Recognizing a helical face of EssB/YukC with an antibody Fv

A helical surface that mixes hydrophobic side chains with charges of both signs sets a binder a double problem: it must cover the nonpolar parts while giving a partner to any polar group it takes out of water. The target here, the type VII secretion protein EssB/YukC from Bacillus, offers such a surface. Nothing described below has been made or assayed; structures and binding effects alike are predictions.

Target sequence: MQTDPQYFLFWIHIGQGNSKEALDIARVLGDDRYIFTALVAYRNEIQNDDSLSAEEKQKQLDPIIKEMAKYEEKETTETSTNDSSD

Starting Fv: VH: EVKLVESGGGLVQPGGSLRLSCATSGFWILNFQMAWVRQPPGKALEWLAFIDDSLQGDTTDYSASVKGRFTISRDNSQSILYLQMNTLRAEDSATYYCARYSLSPFTLKYWGQGTLVTVSA VL: QVLMTQTPLSLPVSLGDQASISCRSSQSLSSPTNPPPLEWYLQKPGQSPKLLIYKQTVPASGVPDRFSGSGSGTDFTLKISRVEAEDLGVYYCFQQLHNPWTFGGGTKLEIK

A model of the two together, with the target as the first chain:
Amino acid sequence: MQTDPQYFLFWIHIGQGNSKEALDIARVLGDDRYIFTALVAYRNEIQNDDSLSAEEKQKQLDPIIKEMAKYEEKETTETSTNDSSD
Amino acid sequence: EVKLVESGGGLVQPGGSLRLSCATSGFWILNFQMAWVRQPPGKALEWLAFIDDSLQGDTTDYSASVKGRFTISRDNSQSILYLQMNTLRAEDSATYYCARYSLSPFTLKYWGQGTLVTVSA
Amino acid sequence: QVLMTQTPLSLPVSLGDQASISCRSSQSLSSPTNPPPLEWYLQKPGQSPKLLIYKQTVPASGVPDRFSGSGSGTDFTLKISRVEAEDLGVYYCFQQLHNPWTFGGGTKLEIK
């Protein structure tokens, strides 16, 4: 378990479908794995939002997909302390 | 560096069961779509099973040849992908590969070395 | 299920030759909005498969310029402009439009 309480709040937001709030937390923490996870969740929320037209989805997805590419292949040097609560 | 290492293959009798493991490192598997692909000796590749990222609820899909008999799953805390194989048949004899999709493009970019399963009476 | 038929089954070549490998799908892979999700993989002897081409024509990272993909609808081609010893192996096409996703039967490139 991570020692910073912001990691706990991150997973609460993920579980509540508040991916944008989770992303804000991950950026403050500066933790690339959590930034990437929040981006994946955020993309999924947009893709699954039936209130958005296909055009609206694409406008919102384009910058998210571009940012996700920055993190997709990043390695971590310490993985033992970040067990997933999902 | 992204690594995938399959294990758990071996000799099994028809009707038996076997669980394959794919140990991963260099990425958080919860964020990625993953698949199992098999190859009978001297034969073509066959896509078998798919699991979506965990933030999509780990939804799965299967080829008709294995649906109902095989189950793809994963343990995110251990970074392991599994293939549970039940009611095995001789035609299931193959090398089994785990693979990870890239997110963009959606392609099978990373593959393990494979593990051999032989189903023989 | 979409059948992917590759020809030839075996393709013996000399080093430096051009090679051409055909893949035909039993259903169209065309979409008005997207490139066909048609991929080419190379499996070298004793190795796992490796992505060469995706979206019909786009080379994967690190793939030499001598590899190119083309085609439309149901007919797709992988070309190797100058075959090298390291190109030896079995080439597979793969479609991800129609579930279940399917590989072709493979084309073995053999260096004489």
């Amino acid at each position: 378990m991570q020692t910073d309480p912001q990691y706990f709040l991150f997973w609460i937001h993920i579980g509540q479908g508040n991916s944008k709030e989770a992303l804000d937390i991950a950026r403050v923490l500066g933790d690339d794995r959590y930034i990437f996870t929040a981006l994946v969740a955020y993309r999924n929320e947009i893709q699954n939002d039936d209130s958005l037209s296909a055009e609206e989805k694409q406008k919102q997805l384009d910058p998210i997909i571009k940012e996700m590419a920055k993190y997709e292949e990043k390695e971590t040097t310490e993985t033992s302390t970040n067990d997933s609560s999902d | 560096e992204v690594k995938l290492v399959e294990s758990g293959g071996g000799l099994v009798q028809p009707g038996g069961s076997l669980r394959l493991s794919c140990a991963t490192s260099g990425f958080w598997i919860l964020n990625f779509q993953m698949a199992w692909v098999r190859q009978p000796p001297g034969k073509a590749l066959e896509w078998l099973a798919f699991i979506d990222d965990s933030l999509q609820g780990d939804t799965t899909d299967y080829s008709a040849s294995v649906k109902g008999r095989f189950t793809i799953s994963r343990d995110n805390s251990q970074s392991i992908l599994y293939l549970q194989m039940n009611t095995l048949r001789a035609e299931d004899s193959a090398t089994y590969y785990c693979a990870r999709y890239s997110l963009s493009p959606f392609t099978l970019k990373y593959w393990g070395q494979g593990t051999l399963v032989t189903v023989s009476a | 299920q979409v059948l992917m038929t590759q020809t030839p089954l075996s393709l013996p070549v000399s080093l430096g030759d051009q090679a051409s490998i055909s893949c035909r799908s039993s259903q169209s892979l065309s979409s008005p909005t997207n490139p066909p999700p048609l991929e080419w993989y190379l499996q070298k002897p004793g190795q796992s498969p490796k992505l060469l081409i995706y979206k019909q024509t786009v080379p994967a990272s690190g793939v030499p310029d001598r590899f190119s993909g083309s085609g439309s609808g149901t007919d797709f081609t992988l070309k190797i402009s100058r075959v090298e010893a390291e190109d030896l192996g079995v080439y597979y096409c793969f479609q991800q439009l129609h579930n279940p996703w399917t590989f072709g039967g493979g084309t073995k490139l053999e260096i004489k």

Numbering is sequential along each chain. Antibody residues are marked VH or VL, and unmarked residues belong to the target. At the start, VH W28, VH N31, VH F32, VH L55 and VH L103 lie along a surface that includes R33, F36, T37, V40 and M68. VH D53 forms a salt bridge with R43, and VH R100 another with E72. Each mutant is built on the incumbent, the best design so far, and compared with it.

1. With VH G26D, VH L55R and VH Y110F, predicted affinity falls sharply, and the complex cannot be modelled reliably. VH G26 only grazed K74 and E75, and VH Y110 had no lasting contact, but VH L55 in CDR-H2 covered T37, V40 and A41. A charge on that largely nonpolar patch is a plausible cause, though it is not isolated. The starting design stays.

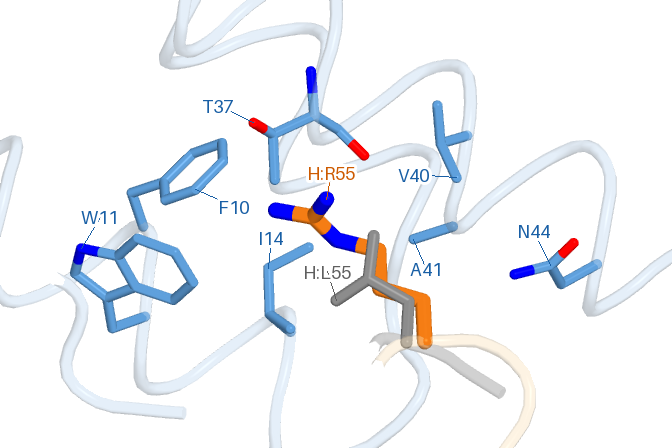
VH L55R overlaid on the incumbent's pose near T37, V40 and A41, with the old side chain gray, the new one orange and target residues blue. In every panel, a dashed line is a polar contact in that particular model; a bond that most other predictions lack is treated as absent in the text.

2. The mutant carrying VH Y101A and VL N34Q comes out ahead in the prediction. In CDR-H3, alanine merely brushes E72, as tyrosine did. In CDR-L1, the longer glutamine just reaches Q58, where asparagine had no steady partner. Such faint contacts do not explain the gain. Both substitutions are carried forward.

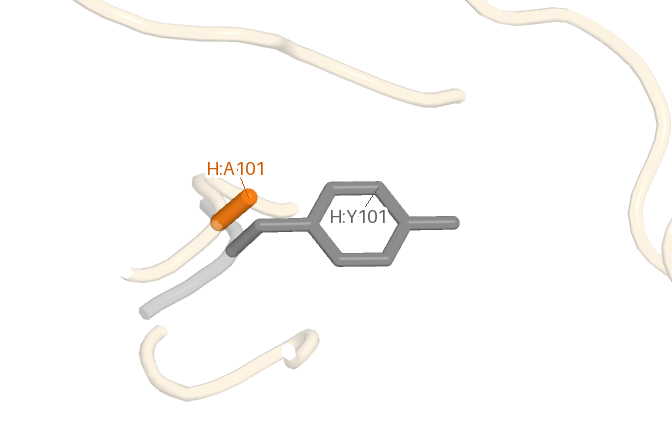
VH Y101A, with no target residue near enough to draw.

3. Adding VH N31L, VH S104D and VL Q96S improves predicted binding. In CDR-H1, the leucine gives up asparagine's hydrogen bond to T37 and its contact with V40, but still lies against F36 and T37. VH D104 grazes I65 as serine did, and VL position 96 remains out of contact. The pose shifts: VH W28 trades Y34 for D32 and F36, VH L103 gains I65, and VH Q56 loses its hydrogen bond to N48. Better nonpolar packing may underlie the gain, but no single substitution can claim it. All three join the incumbent.

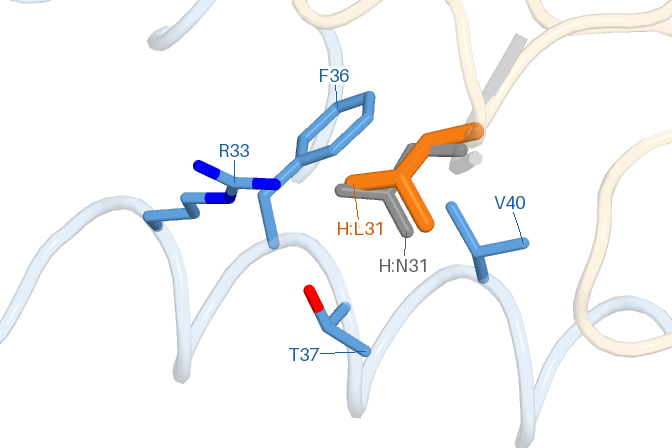
VH N31L beside R33, F36, T37 and V40.

4. VH W28T with VH D53N gives a poorer predicted binder. The broad indole in CDR-H1 spanned D32, R33 and F36, whereas threonine only skims R33 and E75. Asparagine in CDR-H2 keeps the hydrogen bond to N44 and meets V40, but lacks the charge for a salt bridge to R43. VH D104 takes up that bridge in a shifted pose, apparently without making good the losses. The pair is discarded.

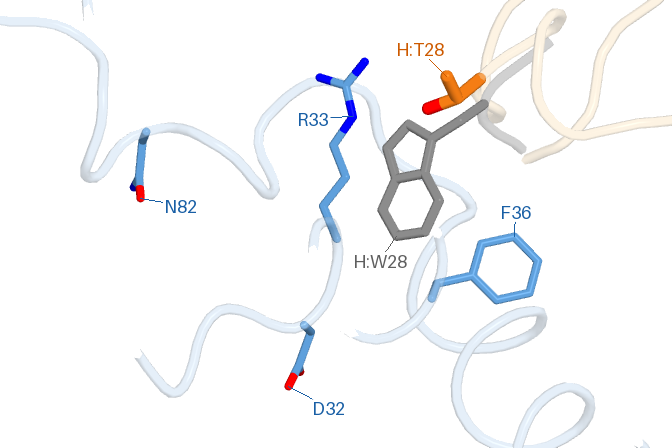
VH W28T with D32, R33 and F36.

5. Combining VH L30Y, VH L55W and VL K55Q greatly reduces predicted binding and leaves no dependable pose. VH L30 scarcely reached R33, while VL K55 in CDR-L2 hydrogen-bonded to Q58. Tryptophan may be too bulky for the place of VH L55 over T37, V40 and A41, although the other substitutions could contribute. The incumbent stands.

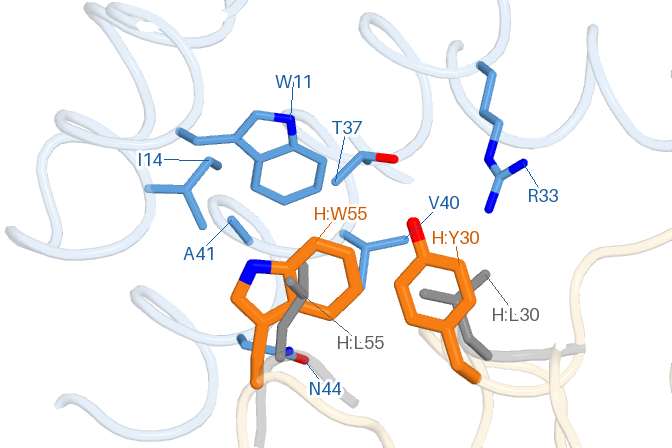
VH L55W and VH L30Y overlaid on the incumbent's pose near R33, T37, V40 and A41.

6. Under VH G26E and VH S102G, predicted affinity is essentially unchanged. The glutamate brushes E75, and CDR-H3 position 102 stays at the fringe of R43, while VH W28 loses its contact with D32. Both positions appear peripheral, and neither substitution is kept.

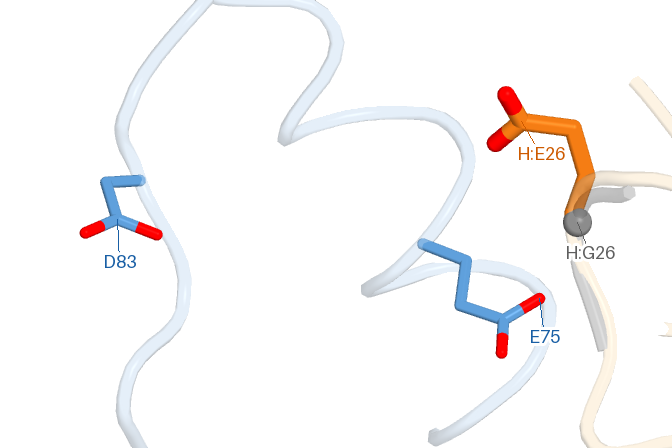
VH G26E near E75 and D83.

7. VH F32L, VH P105R and VL P32V together finish about level in the prediction. Leucine meets F36 as phenylalanine did. Valine preserves the hydrogen bond to A54, which joins two backbones and needs no proline. In CDR-H3, proline rested against R43 and Q47; arginine hydrogen-bonds to Q47 but brings its positive charge close to R43. VH D104 gains contacts with Q47 and I65, and VH L103 loses F36. Gains and costs may cancel, and the incumbent remains.

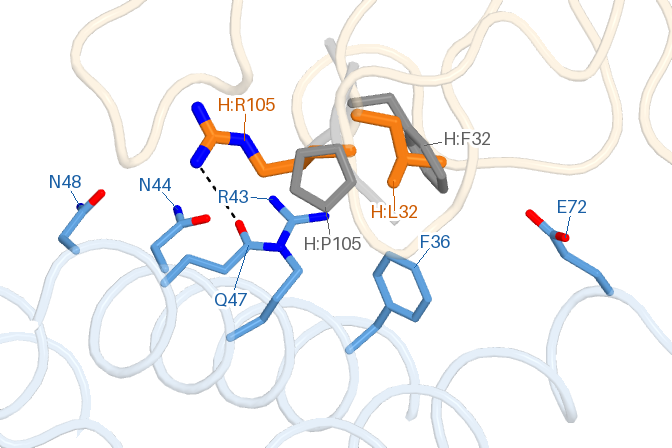
VH P105R and VH F32L with F36, R43, Q47 and E72.

8. The pairing of VH W28E and VL P32Y comes out far behind in the prediction. Of the tryptophan's three partners, glutamate retains only a glancing touch on R33. The tyrosine in CDR-L1 loses the backbone bond to A54, and in the shifted pose VL T33 loses its own to K57. Two separate footholds thus give way, and both substitutions are dropped.

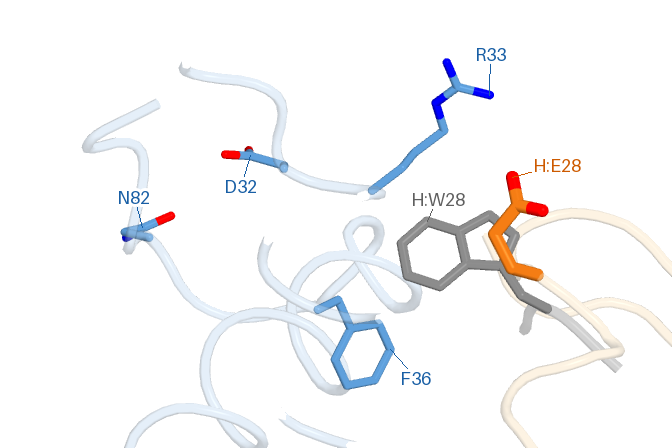
VH W28E with D32, R33 and F36.

9. When VH W28R, VH L31N and VL Q34T are introduced, predicted affinity falls steeply, with no trustworthy pose. In the incumbent, VH W28 and VH L31 both cover F36, and VL Q34 hydrogen-bonds to the side chain and backbone of Q47. Polar replacements probably serve F36 poorly, and threonine may be too short to reach Q47. None is retained.

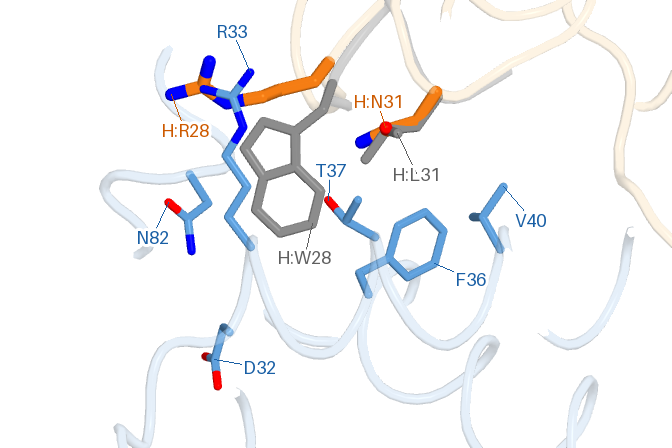
VH W28R and VH L31N overlaid on the incumbent's pose near D32, R33, F36 and T37.

10. VH F32W plus VH D53L makes a much poorer predicted binder, whose placement is uncertain. Leucine can reproduce neither the aspartate's salt bridge to R43 nor its hydrogen bond to N44. The larger ring at VH position 32 might also crowd F36. The incumbent holds.

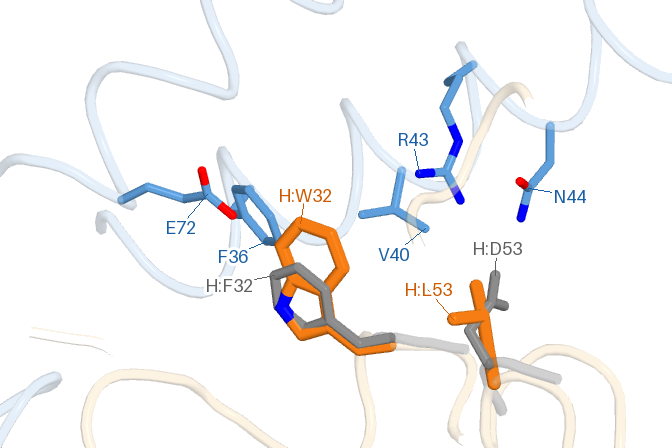
VH D53L and VH F32W overlaid on the incumbent's pose near F36, R43 and N44.

11. With VH D53F and VH L103R, predicted binding is greatly reduced. VH L103 in CDR-H3 sat among F36, I65, M68, A69 and E72, with its backbone hydrogen-bonded to R43. The Fv now adopts a different pose, with the phenylalanine against S80 and the arginine just reaching D83, near the target's C-terminus. An uncharged ring beside R43 and a charge in a mostly hydrophobic hollow both seem mismatched. The mutant is set aside.

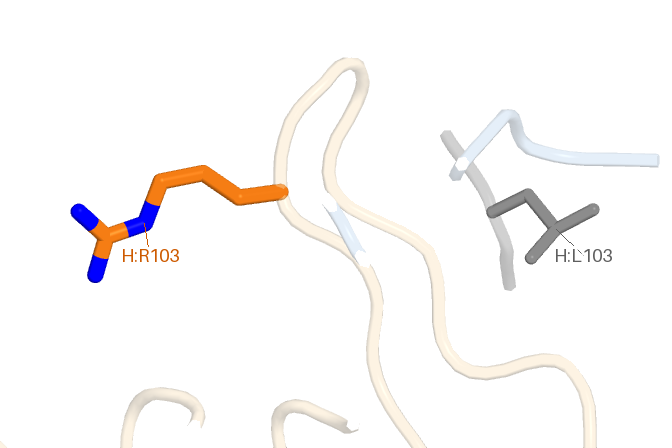
VH L103R, with the incumbent overlaid on the mutant's pose and no target residue near enough to draw.

12. VH W28D, VH R100H and VL T33Y leave the Fv far behind in the prediction. Aspartate makes none of the tryptophan's contacts, and the shorter, mostly neutral histidine in CDR-H3 only grazes E72, ending the salt bridge. Tyrosine lies against A54, E55 and Q58 in a shifted pose, replacing threonine's contact with D50 and backbone bond to K57. This new surface apparently cannot offset the losses, and the incumbent stays.

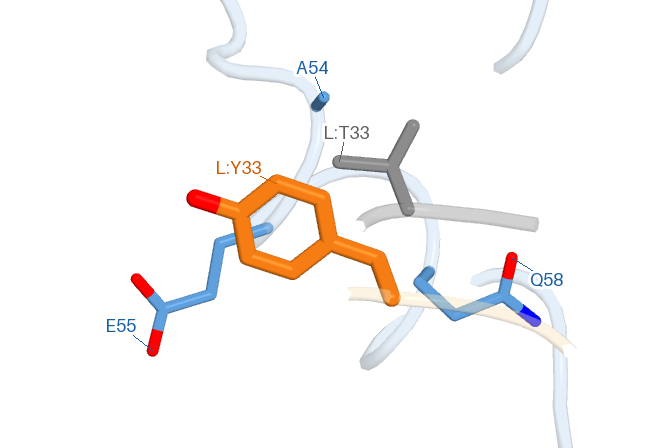
VL T33Y with A54, E55 and Q58, the incumbent overlaid on the mutant's pose.

13. For VH G26R, VH W28V and VH D53V, predicted affinity falls heavily and no convincing pose emerges. VH G26 had no steady contact to lose. The valines are likelier causes: one offers far less surface than the indole, and the other has no polar group for R43 or N44. All three are rejected.

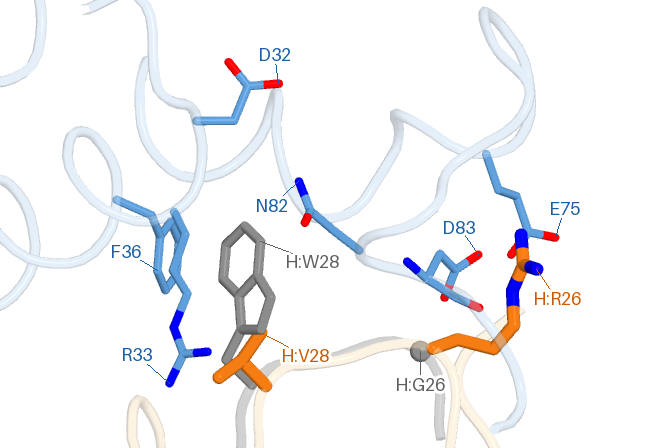
VH W28V and VH G26R overlaid on the incumbent's pose near D32, R33, F36 and E75.

14. The mutant bearing VH L55I and VH L103E is a far poorer predicted binder. Although the pose differs, isoleucine still covers T37, V40 and A41, whereas glutamate loses all steady contact. Suspicion therefore falls on the carboxylate, which would be costly to bury among hydrophobic residues and near E72. Neither substitution is adopted.

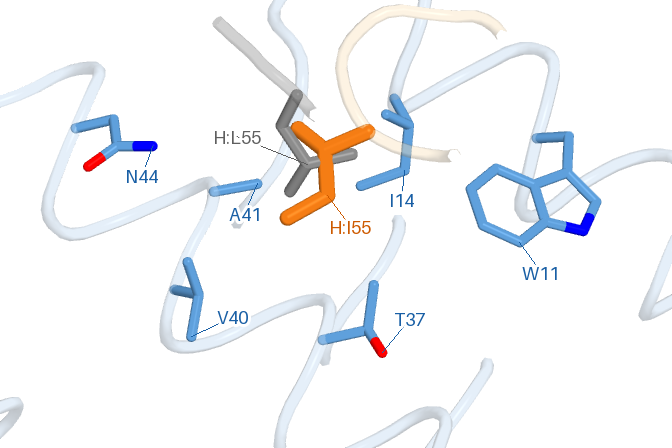
VH L55I beside T37, V40 and A41.

15. VH L31K, VH R100M and VH S102I reduce predicted binding. Lysine abandons F36 and T37, and neutral methionine forfeits the salt bridge to E72. Isoleucine gains contact with F36 and a backbone bond to R43, and VH F27 also reaches the target, but VH W28 slips off D32 and R33 and VH L103 off I65. The losses seem to outweigh the gains, so the incumbent remains.

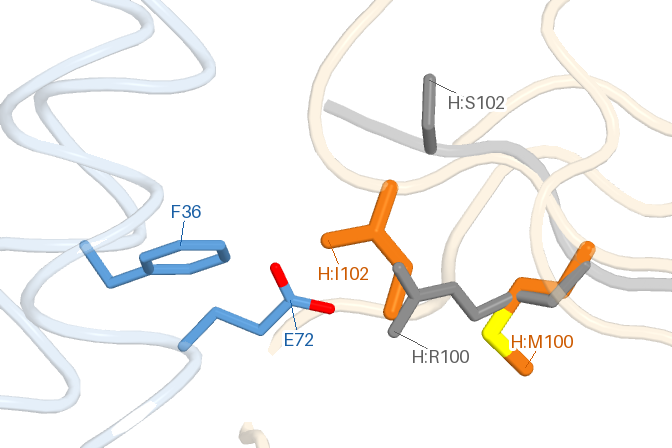
VH S102I and VH R100M with F36 and E72, the incumbent overlaid on the mutant's pose.

The best design overall is mutant 3, which carries VH N31L, VH Y101A, VH S104D, VL N34Q and VL Q96S. It is a far better predicted binder than the starting Fv, and its interface is modelled with confidence.

Final Fv: VH: EVKLVESGGGLVQPGGSLRLSCATSGFWILLFQMAWVRQPPGKALEWLAFIDDSLQGDTTDYSASVKGRFTISRDNSQSILYLQMNTLRAEDSATYYCARASLDPFTLKYWGQGTLVTVSA VL: QVLMTQTPLSLPVSLGDQASISCRSSQSLSSPTQPPPLEWYLQKPGQSPKLLIYKQTVPASGVPDRFSGSGSGTDFTLKISRVEAEDLGVYYCFQSLHNPWTFGGGTKLEIK

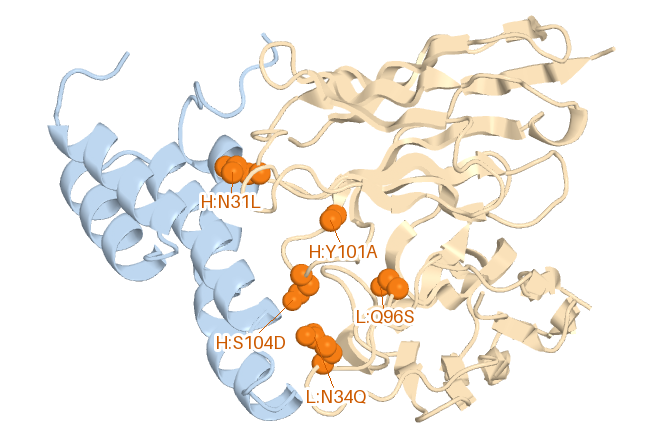
The final complex, with the target pale blue, the Fv pale orange and the side chains that differ from the start as orange spheres.

Because every mutant combines substitutions, the preferences of single positions are inferred. The predictions favor a nonpolar cover around F36: a large aromatic at VH 28, leucine at VH 31, phenylalanine or leucine at VH 32, and leucine at VH 103 reaching toward I65 and M68. They favor a medium aliphatic side chain at VH 55 over T37, V40 and A41, and complementary charges alongside, with VH D53 facing R43 and VH R100 facing E72. VL adds hydrogen bonds, from VL Q34 to Q47, VL K55 to Q58, and the backbone of VL 32 and VL 33 to A54 and K57. The predictions disfavor replacing VH W28 with small or charged residues, placing charge at VH 31, VH 55 or VH 103, adding bulk at VH 55, and removing either salt bridge.